The target was an immunity 53 family protein from Streptomyces. Its binding site spanned several strands and adjoining loops, mixing nonpolar side chains with polar and mostly acidic charged ones.

Target sequence: MISNLKVLQQWYTAACDGDWEHSYGIRIETTDNPGWILSVDLARTTLCGRTCETEDQSADGSWISVKSDGIEFVAACDAGSLDRAIGCFNEFAASEPE

The starting binder was an antibody Fv: VH: QVQLVQSGAEVKKPGASVKVSCKASGYISKFSRMHWVRQAPGQGLEWMGIIITGVDLEKYNEKFKGKATMTSDTSASTAYMELSSLRSDDTAVYYCAREGGGEEAFAYWGQGTTVTVSS VL: DIVMTQSPSTLSASVGDRVTITCKASQSISNKVAWYQQKPGKAPKLLISDASKLASGVPSRFSGSGSGTEFTLTISSLQPDDFATYFCQQYFNLTSTFGQGTKLEIK

Modelled complex:
Amino acid sequence: MISNLKVLQQWYTAACDGDWEHSYGIRIETTDNPGWILSVDLARTTLCGRTCETEDQSADGSWISVKSDGIEFVAACDAGSLDRAIGCFNEFAASEPE
Amino acid sequence: QVQLVQSGAEVKKPGASVKVSCKASGYISKFSRMHWVRQAPGQGLEWMGIIITGVDLEKYNEKFKGKATMTSDTSASTAYMELSSLRSDDTAVYYCAREGGGEEAFAYWGQGTTVTVSS
Amino acid sequence: DIVMTQSPSTLSASVGDRVTITCKASQSISNKVAWYQQKPGKAPKLLISDASKLASGVPSRFSGSGSGTEFTLTISSLQPDDFATYFCQQYFNLTSTFGQGTKLEIK
């Protein structure tokens, strides 16, 4: 069984070509009211130009809001949903091009 | 402790636009959720939407899509809301508000900005 | 959208009375309800979060209860300073809605 974090690490490793990682990367940060932000730079990767805008709201009150403008993927979520937010990126990265 | 200070009252003619600011003071993270709430004269509170500052991820109440545009400037610790194509029924007090202190409810409110639209 | 239906619209009571304001959600929202007090010309002030948690600096005569779809705000012994309008709010997930408000008038 492979975790969302391990899949994210595999994607990151594949994106590093000796050049990309000097200007681009992945950021996991917190908001102060509270929550998480996962940001992934898509420029010069196979995901460049891939857009999305989705929301996932669960019956238990957790939430994730996702947006990609083709240059940056951003997922924001409640304080307990970081793993699911990483999963959203992994699904975005694994999906077929439009 | 967070304090939210909004720009001053505005009087506008129909068809104009207005940009309301909300400056946060005290210790504030680069990334925050900030909400906007409208209150028309004699009416209740209406949630207009939320912006996640620093990444400018926005979600609007459908009623205000196309009317309101939320932006932020994290270097100035300021959120903005612009209202376009103003009409007389846009006359209201506009509040910024946010969660904080371990509470998911709106613990901090700006003082409100009165926007009056009249011919 | 989650609709919050608040009742009554207006409530008249005397100093010392126990008053109760109710709010019903159109779907289950767990305990994600807040209550606010608003006086004329002022911003709303948070009283109760998570249905029952008293906000800092709020008098203990204010209390909240409920879960799922029905929620109440109770003032156990009404004081002159409690003359105001009261709103419930849901914040289930990222979005929010307010009840229409209850104006509390003191006789």

All structures and binding effects described here were computed, and however plausible, none was measured. Residues are numbered sequentially along each chain, not by an antibody scheme.

## Design 1: light-chain Leu94

The first design had glycine in place of light-chain Leu94, a CDR-L3 residue that rested against target Trp63. It ranked worse than the start, which remained the running best. No reliable pose emerged, but removing the side chain probably cost nonpolar contact with the tryptophan.

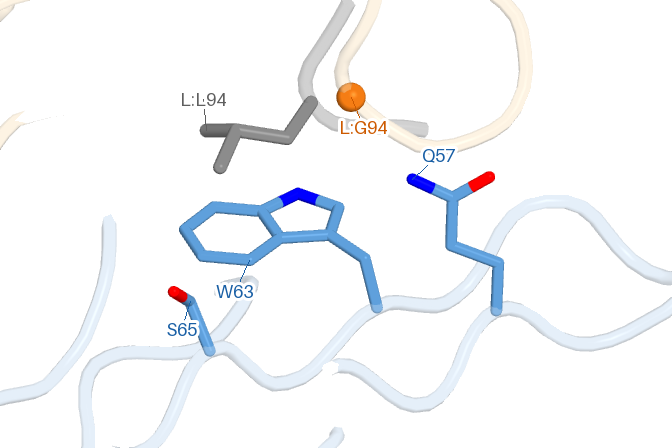
Glycine (orange) in place of light-chain Leu94 (gray), overlaid on the earlier pose, with target Gln57, Trp63 and Ser65 in blue. Only one of the repeated predictions is pictured each time, with dashes for its possible hydrogen bonds; only those that persist from model to model count as bonds in the text.

## Design 2: heavy-chain Arg33

Phenylalanine went in place of heavy-chain Arg33 in CDR-H1. The arginine had hydrogen-bonded to target Thr31, Asn33 and the Pro34 backbone, and lain against Asn33 and Trp63. Computed binding went up sharply, and this became the running best.

The ring packed against target Thr31, Asn33 and Trp63. Elsewhere, heavy-chain Lys30 gained a salt bridge to target Glu29, and the backbones of heavy-chain Asp56 and Gly102 bonded to target Lys67 and Asp32, respectively. Heavy-chain Ser29 and Ser32 lost their bonds to Asp32. This patch seemed to prefer an aromatic ring to a charge that is costly to bury.

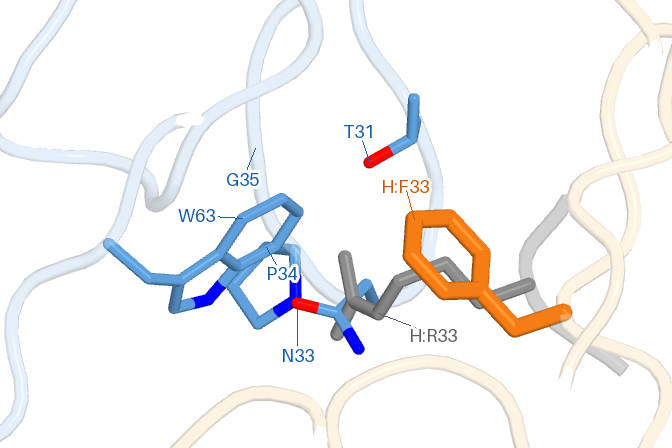
Phenylalanine in place of heavy-chain Arg33, beside target Thr31, Asn33, Pro34 and Trp63.

## Design 3: heavy-chain Phe31

This design put histidine in place of heavy-chain Phe31, whose CDR-H1 ring lay across target Glu29, Thr31 and Ile37. The mutation was predicted to destabilize the complex and was dropped. Histidine kept those neighbours and added hydrogen bonds to Glu29 and, through its backbone, to target Asp32. These apparently did not repay the cost of a more polar ring beside Ile37.

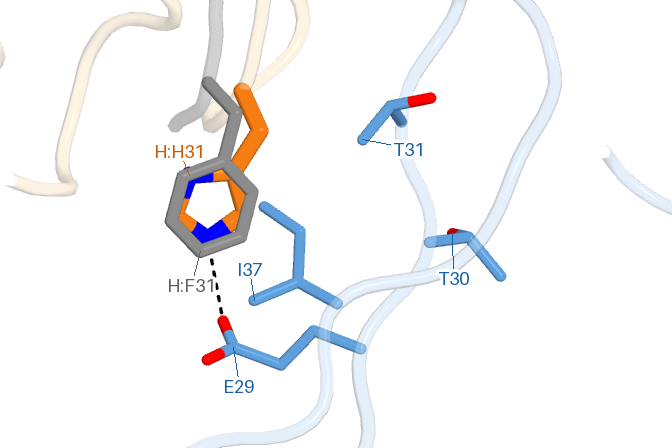
Histidine in place of heavy-chain Phe31, with target Glu29, Thr31 and Ile37.

## Design 4: heavy-chain Ile52

In CDR-H2, leucine went in place of heavy-chain Ile52, which only grazed target Ile37 and Ala76. The design ranked far worse than the running best and could not be placed confidently on the target. Such light contact did not explain the loss, though isoleucine's branching may have supported the loop's shape.

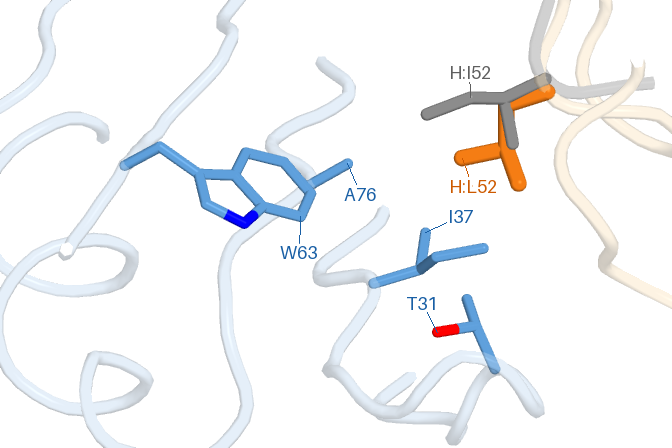
Leucine in place of heavy-chain Ile52, near target Ile37, Trp63 and Ala76.

## Design 5: light-chain Asn93

Tyrosine in place of light-chain Asn93 changed a CDR-L3 residue that leaned on target Gln57. The design was expected to be a stronger binder, and the mutation was carried forward with heavy-chain Phe33.

Tyrosine reached target Gln57, Ser58, Gly61 and Trp63 and hydrogen-bonded to the Ser58 backbone. Its broader coverage probably outweighed the packing lost elsewhere, including that between heavy-chain Phe33 and target Trp63.

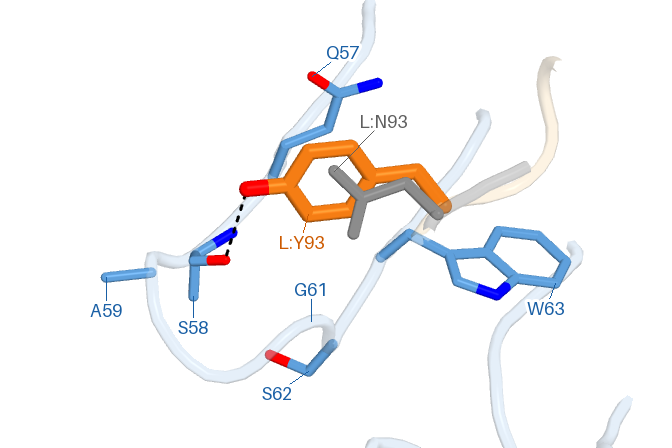
Tyrosine in place of light-chain Asn93, with target Gln57, Ser58, Gly61 and Trp63.

## Design 6: heavy-chain Glu103

Histidine was tried in place of heavy-chain Glu103, a CDR-H3 residue at the fringe of target Asp32 and Asn33. Computed binding was essentially unchanged, so glutamate stayed. Histidine settled against Asn33 and formed a backbone hydrogen bond with it, but the added contact brought no evident advantage.

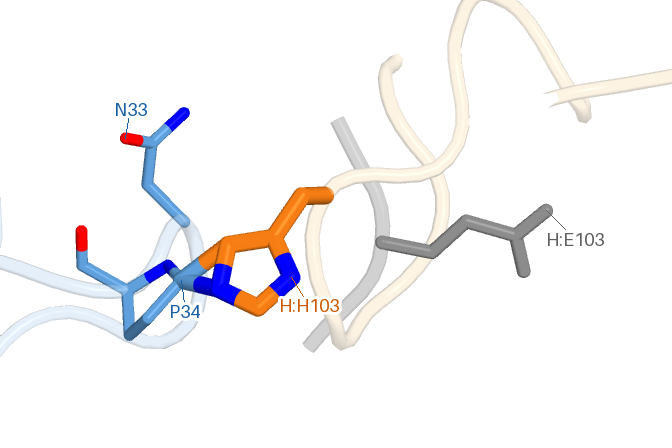
Histidine in place of heavy-chain Glu103, beside target Asn33 and Pro34.

## Design 7: light-chain Leu94

This design carried lysine in place of light-chain Leu94, the neighbour of target Trp63. It ranked worse than the running best. Lysine still lay against the tryptophan, but contacts shifted elsewhere: heavy-chain Asp56 lost its bond to target Lys67, and heavy-chain Leu57 left target Ser65. A flexible, charged side chain was probably an imperfect substitute for compact, nonpolar leucine.

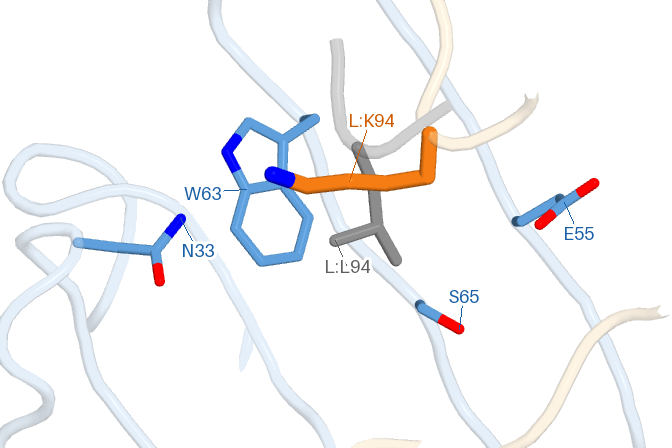
Lysine in place of light-chain Leu94, with target Glu55, Trp63 and Ser65.

## Design 8: heavy-chain Glu58

Valine went in place of heavy-chain Glu58, which formed a salt bridge from CDR-H2 to target Lys67. Computed binding went down steeply, and the mutation was not kept. Valine made no lasting target contact, and light-chain Tyr93 lost its hydrogen bond to target Ser58 and its contact with Trp63. The charge pair may have helped seat the whole Fv.

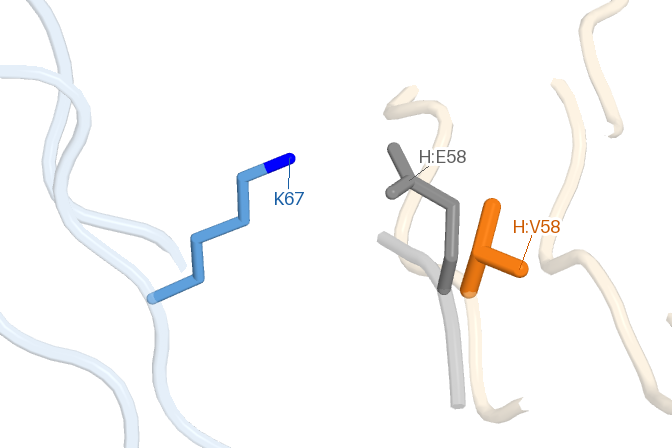
Valine in place of heavy-chain Glu58, near target Lys67.

## Design 9: heavy-chain Val55

Glutamine in place of heavy-chain Val55 altered the CDR-H2 contact with target Ile37 and Val74. The result was expected to be a much weaker binder than the running best. It gave no dependable pose, but a longer, polar side chain plausibly suited that hydrophobic patch poorly.

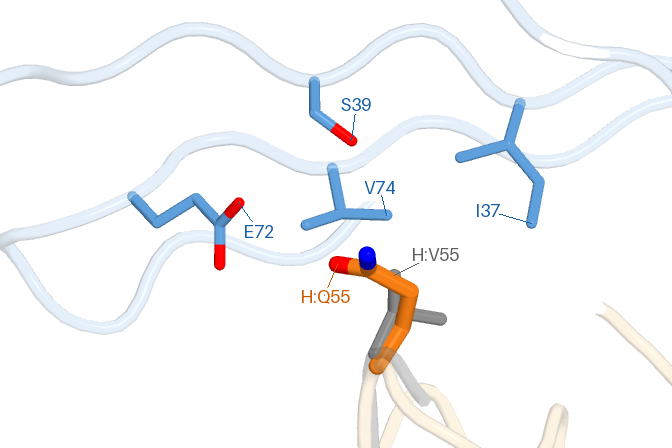
Glutamine in place of heavy-chain Val55, with target Ile37, Ser39 and Val74.

## Design 10: heavy-chain Gly100

In CDR-H3, arginine went in place of heavy-chain Gly100, which just brushed target Asp32. The design ranked far worse and was set aside. Despite the nearby acid, arginine found no steady partner, and the backbone bond from heavy-chain Gly102 to Asp32 disappeared. The loop may have needed glycine's small size or flexibility here.

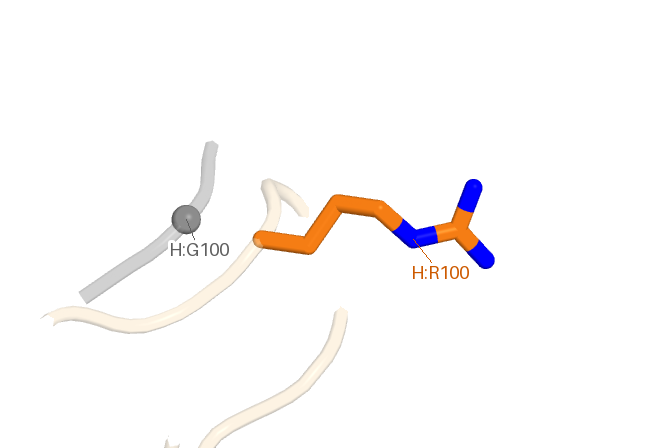
Arginine in place of heavy-chain Gly100, with no target residue near enough to show.

## Design 11: light-chain Leu94

Glycine in place of light-chain Leu94 was tried again, now alongside heavy-chain Phe33 and light-chain Tyr93, where the leucine still touched target Trp63. It was predicted to destabilize the complex greatly, and leucine stayed. Again no trustworthy pose was found, suggesting that the two aromatic residues could not make up for leucine's packing.

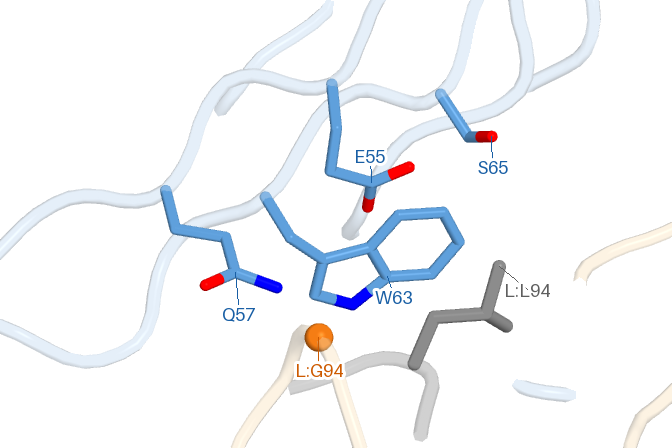
Glycine in place of light-chain Leu94, overlaid on the earlier pose, with target Glu55, Gln57, Trp63 and Ser65.

## Design 12: heavy-chain Phe31

This design had leucine in place of heavy-chain Phe31, which contacted target Glu29 and Ile37 in the running best. Computed binding went down by a wide margin, so phenylalanine was retained. The pose was uncertain. Taken with the histidine result, this suggested that the position needed a side chain both flat and nonpolar.

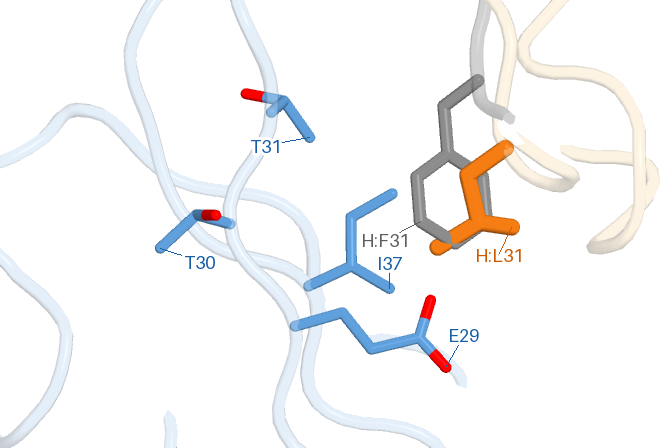
Leucine in place of heavy-chain Phe31, beside target Glu29, Thr31 and Ile37.

## Design 13: light-chain Leu94

Phenylalanine went in place of light-chain Leu94, next to target Trp63. The design ranked far worse than the running best and yielded no convincing pose. Since glycine and lysine had also lost ground, the space seemed to call for a medium-sized aliphatic group, with a rigid ring perhaps too bulky.

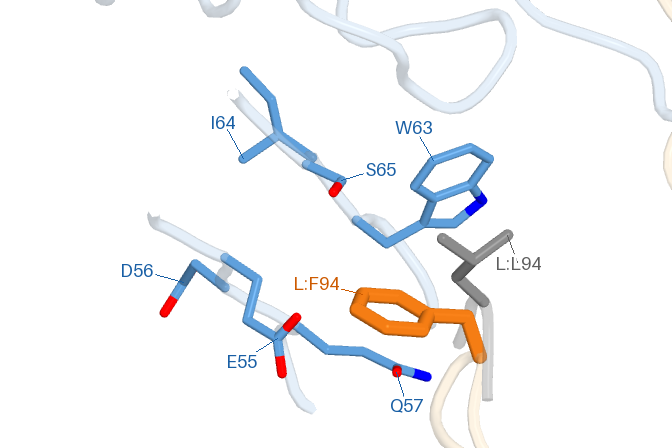
Phenylalanine in place of light-chain Leu94, with target Glu55, Gln57, Trp63 and Ser65.

## Design 14: heavy-chain Gly102

Proline was put in place of heavy-chain Gly102, whose CDR-H3 backbone hydrogen-bonded to that of target Asp32. This design was expected to be a far weaker binder and went no further. Proline touched target Pro34, but the bond from this position was gone. Its missing amide hydrogen and restricted backbone angles were likely reasons.

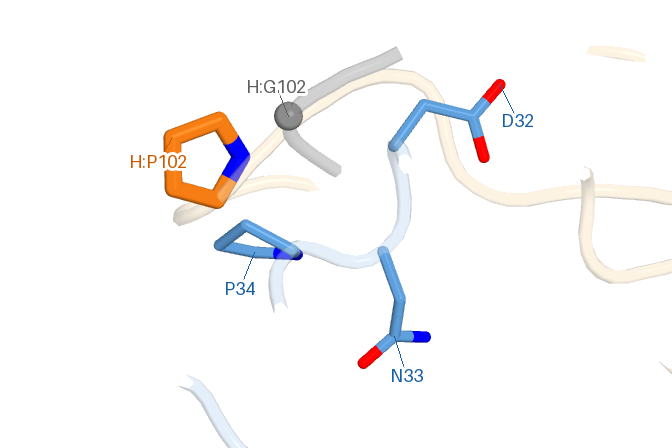
Proline in place of heavy-chain Gly102, beside target Asp32, Asn33 and Pro34.

## Design 15: heavy-chain Lys59

Glycine went in place of heavy-chain Lys59, a CDR-H2 residue that lay along target Glu55 and formed a salt bridge with it. The mutation was predicted to destabilize the complex severely and was discarded. Glycine scarcely reached Glu55, and heavy-chain Gly102 lost its bond to target Asp32. Removing both the charge pair and its packing probably accounted for the drop.

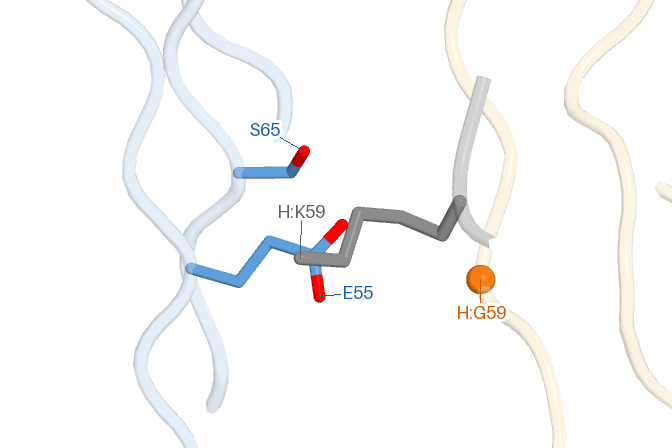
Glycine in place of heavy-chain Lys59, near target Glu55 and Ser65.

## Design 16: heavy-chain Gly101

This design put histidine in place of heavy-chain Gly101, a CDR-H3 residue in marginal contact with target Asp32. It ranked better and became the running best. Histidine hydrogen-bonded to Asp32 while the other contacts held. Unlike the glycine before it, this position seemed oriented to offer a side chain to the aspartate.

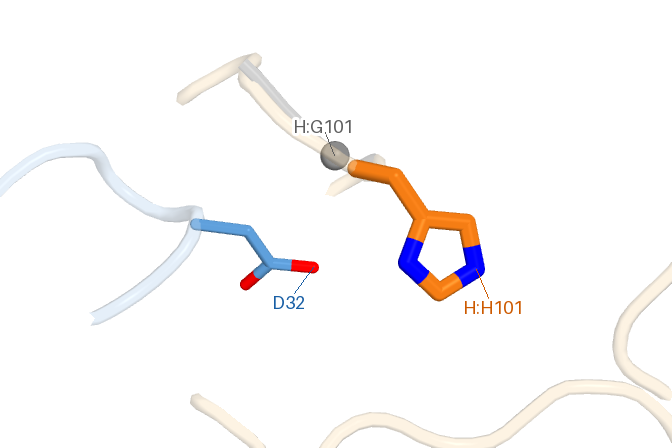
Histidine in place of heavy-chain Gly101, beside target Asp32.

## Design 17: heavy-chain Lys30

Valine went in place of heavy-chain Lys30 in CDR-H1, which rested on target Glu29 and paired with its charge. Computed binding went down markedly, and lysine was kept. Valine had no persistent target contact, and heavy-chain Ser29, His101 and Gly102 all lost hydrogen bonds to target Asp32. The salt bridge may have steadied both binder loops against that part of the target.

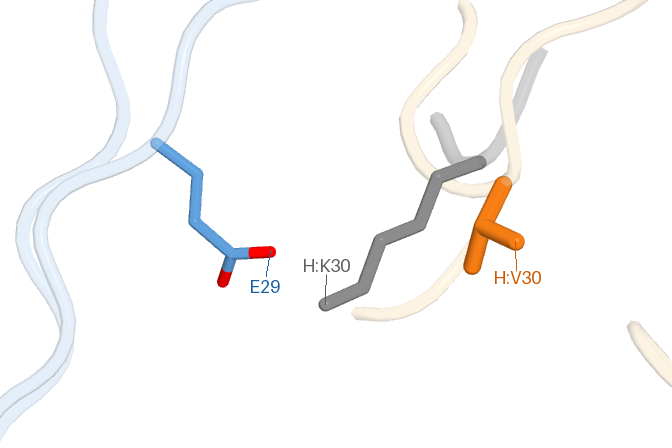
Valine in place of heavy-chain Lys30, near target Glu29.

## The best design and what the predictions favored

Design 16 was the best overall, with phenylalanine in place of heavy-chain Arg33, histidine in place of heavy-chain Gly101 and tyrosine in place of light-chain Asn93. It ranked far better than the start, although confidence in its predicted interface was only moderate.

Its sequence: VH: QVQLVQSGAEVKKPGASVKVSCKASGYISKFSFMHWVRQAPGQGLEWMGIIITGVDLEKYNEKFKGKATMTSDTSASTAYMELSSLRSDDTAVYYCAREGHGEEAFAYWGQGTTVTVSS VL: DIVMTQSPSTLSASVGDRVTITCKASQSISNKVAWYQQKPGKAPKLLISDASKLASGVPSRFSGSGSGTEFTLTISSLQPDDFATYFCQQYFYLTSTFGQGTKLEIK

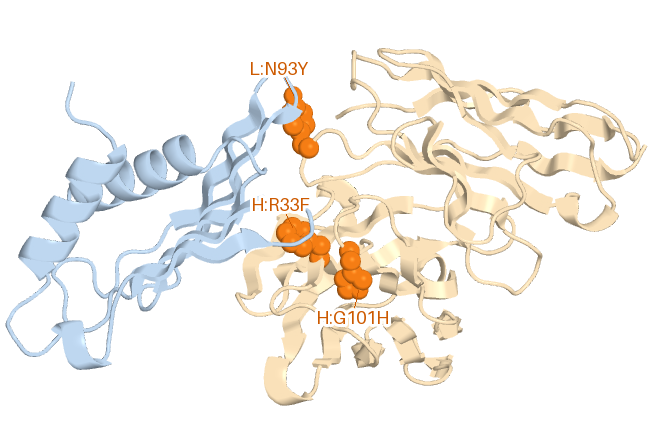
The final complex, with the target pale blue, the binder pale orange and the side chains that differ from the start as orange spheres.

Over the target's strands, the predictions favored closely fitted aromatic and aliphatic side chains. Heavy-chain Phe31 and Phe33 flanked target Thr31, heavy-chain Val55 covered target Ile37 and Val74, and light-chain Tyr93 and Leu94 met target Trp63. They also favored complementary charges, pairing heavy-chain Lys30, Glu58 and Lys59 with target Glu29, Lys67 and Glu55, respectively. At target Asp32, they preferred a hydrogen-bonding histidine at heavy-chain position 101, with glycine kept on either side.

The changes to avoid, by the same predictions, were breaking those salt bridges, making the nonpolar contacts more polar, and putting arginine at heavy-chain position 100 or proline at 102. Even one hydrophobic residue in place of another was disfavored at heavy-chain Phe31, heavy-chain Ile52 and light-chain Leu94, where shape appeared to matter as well as chemistry.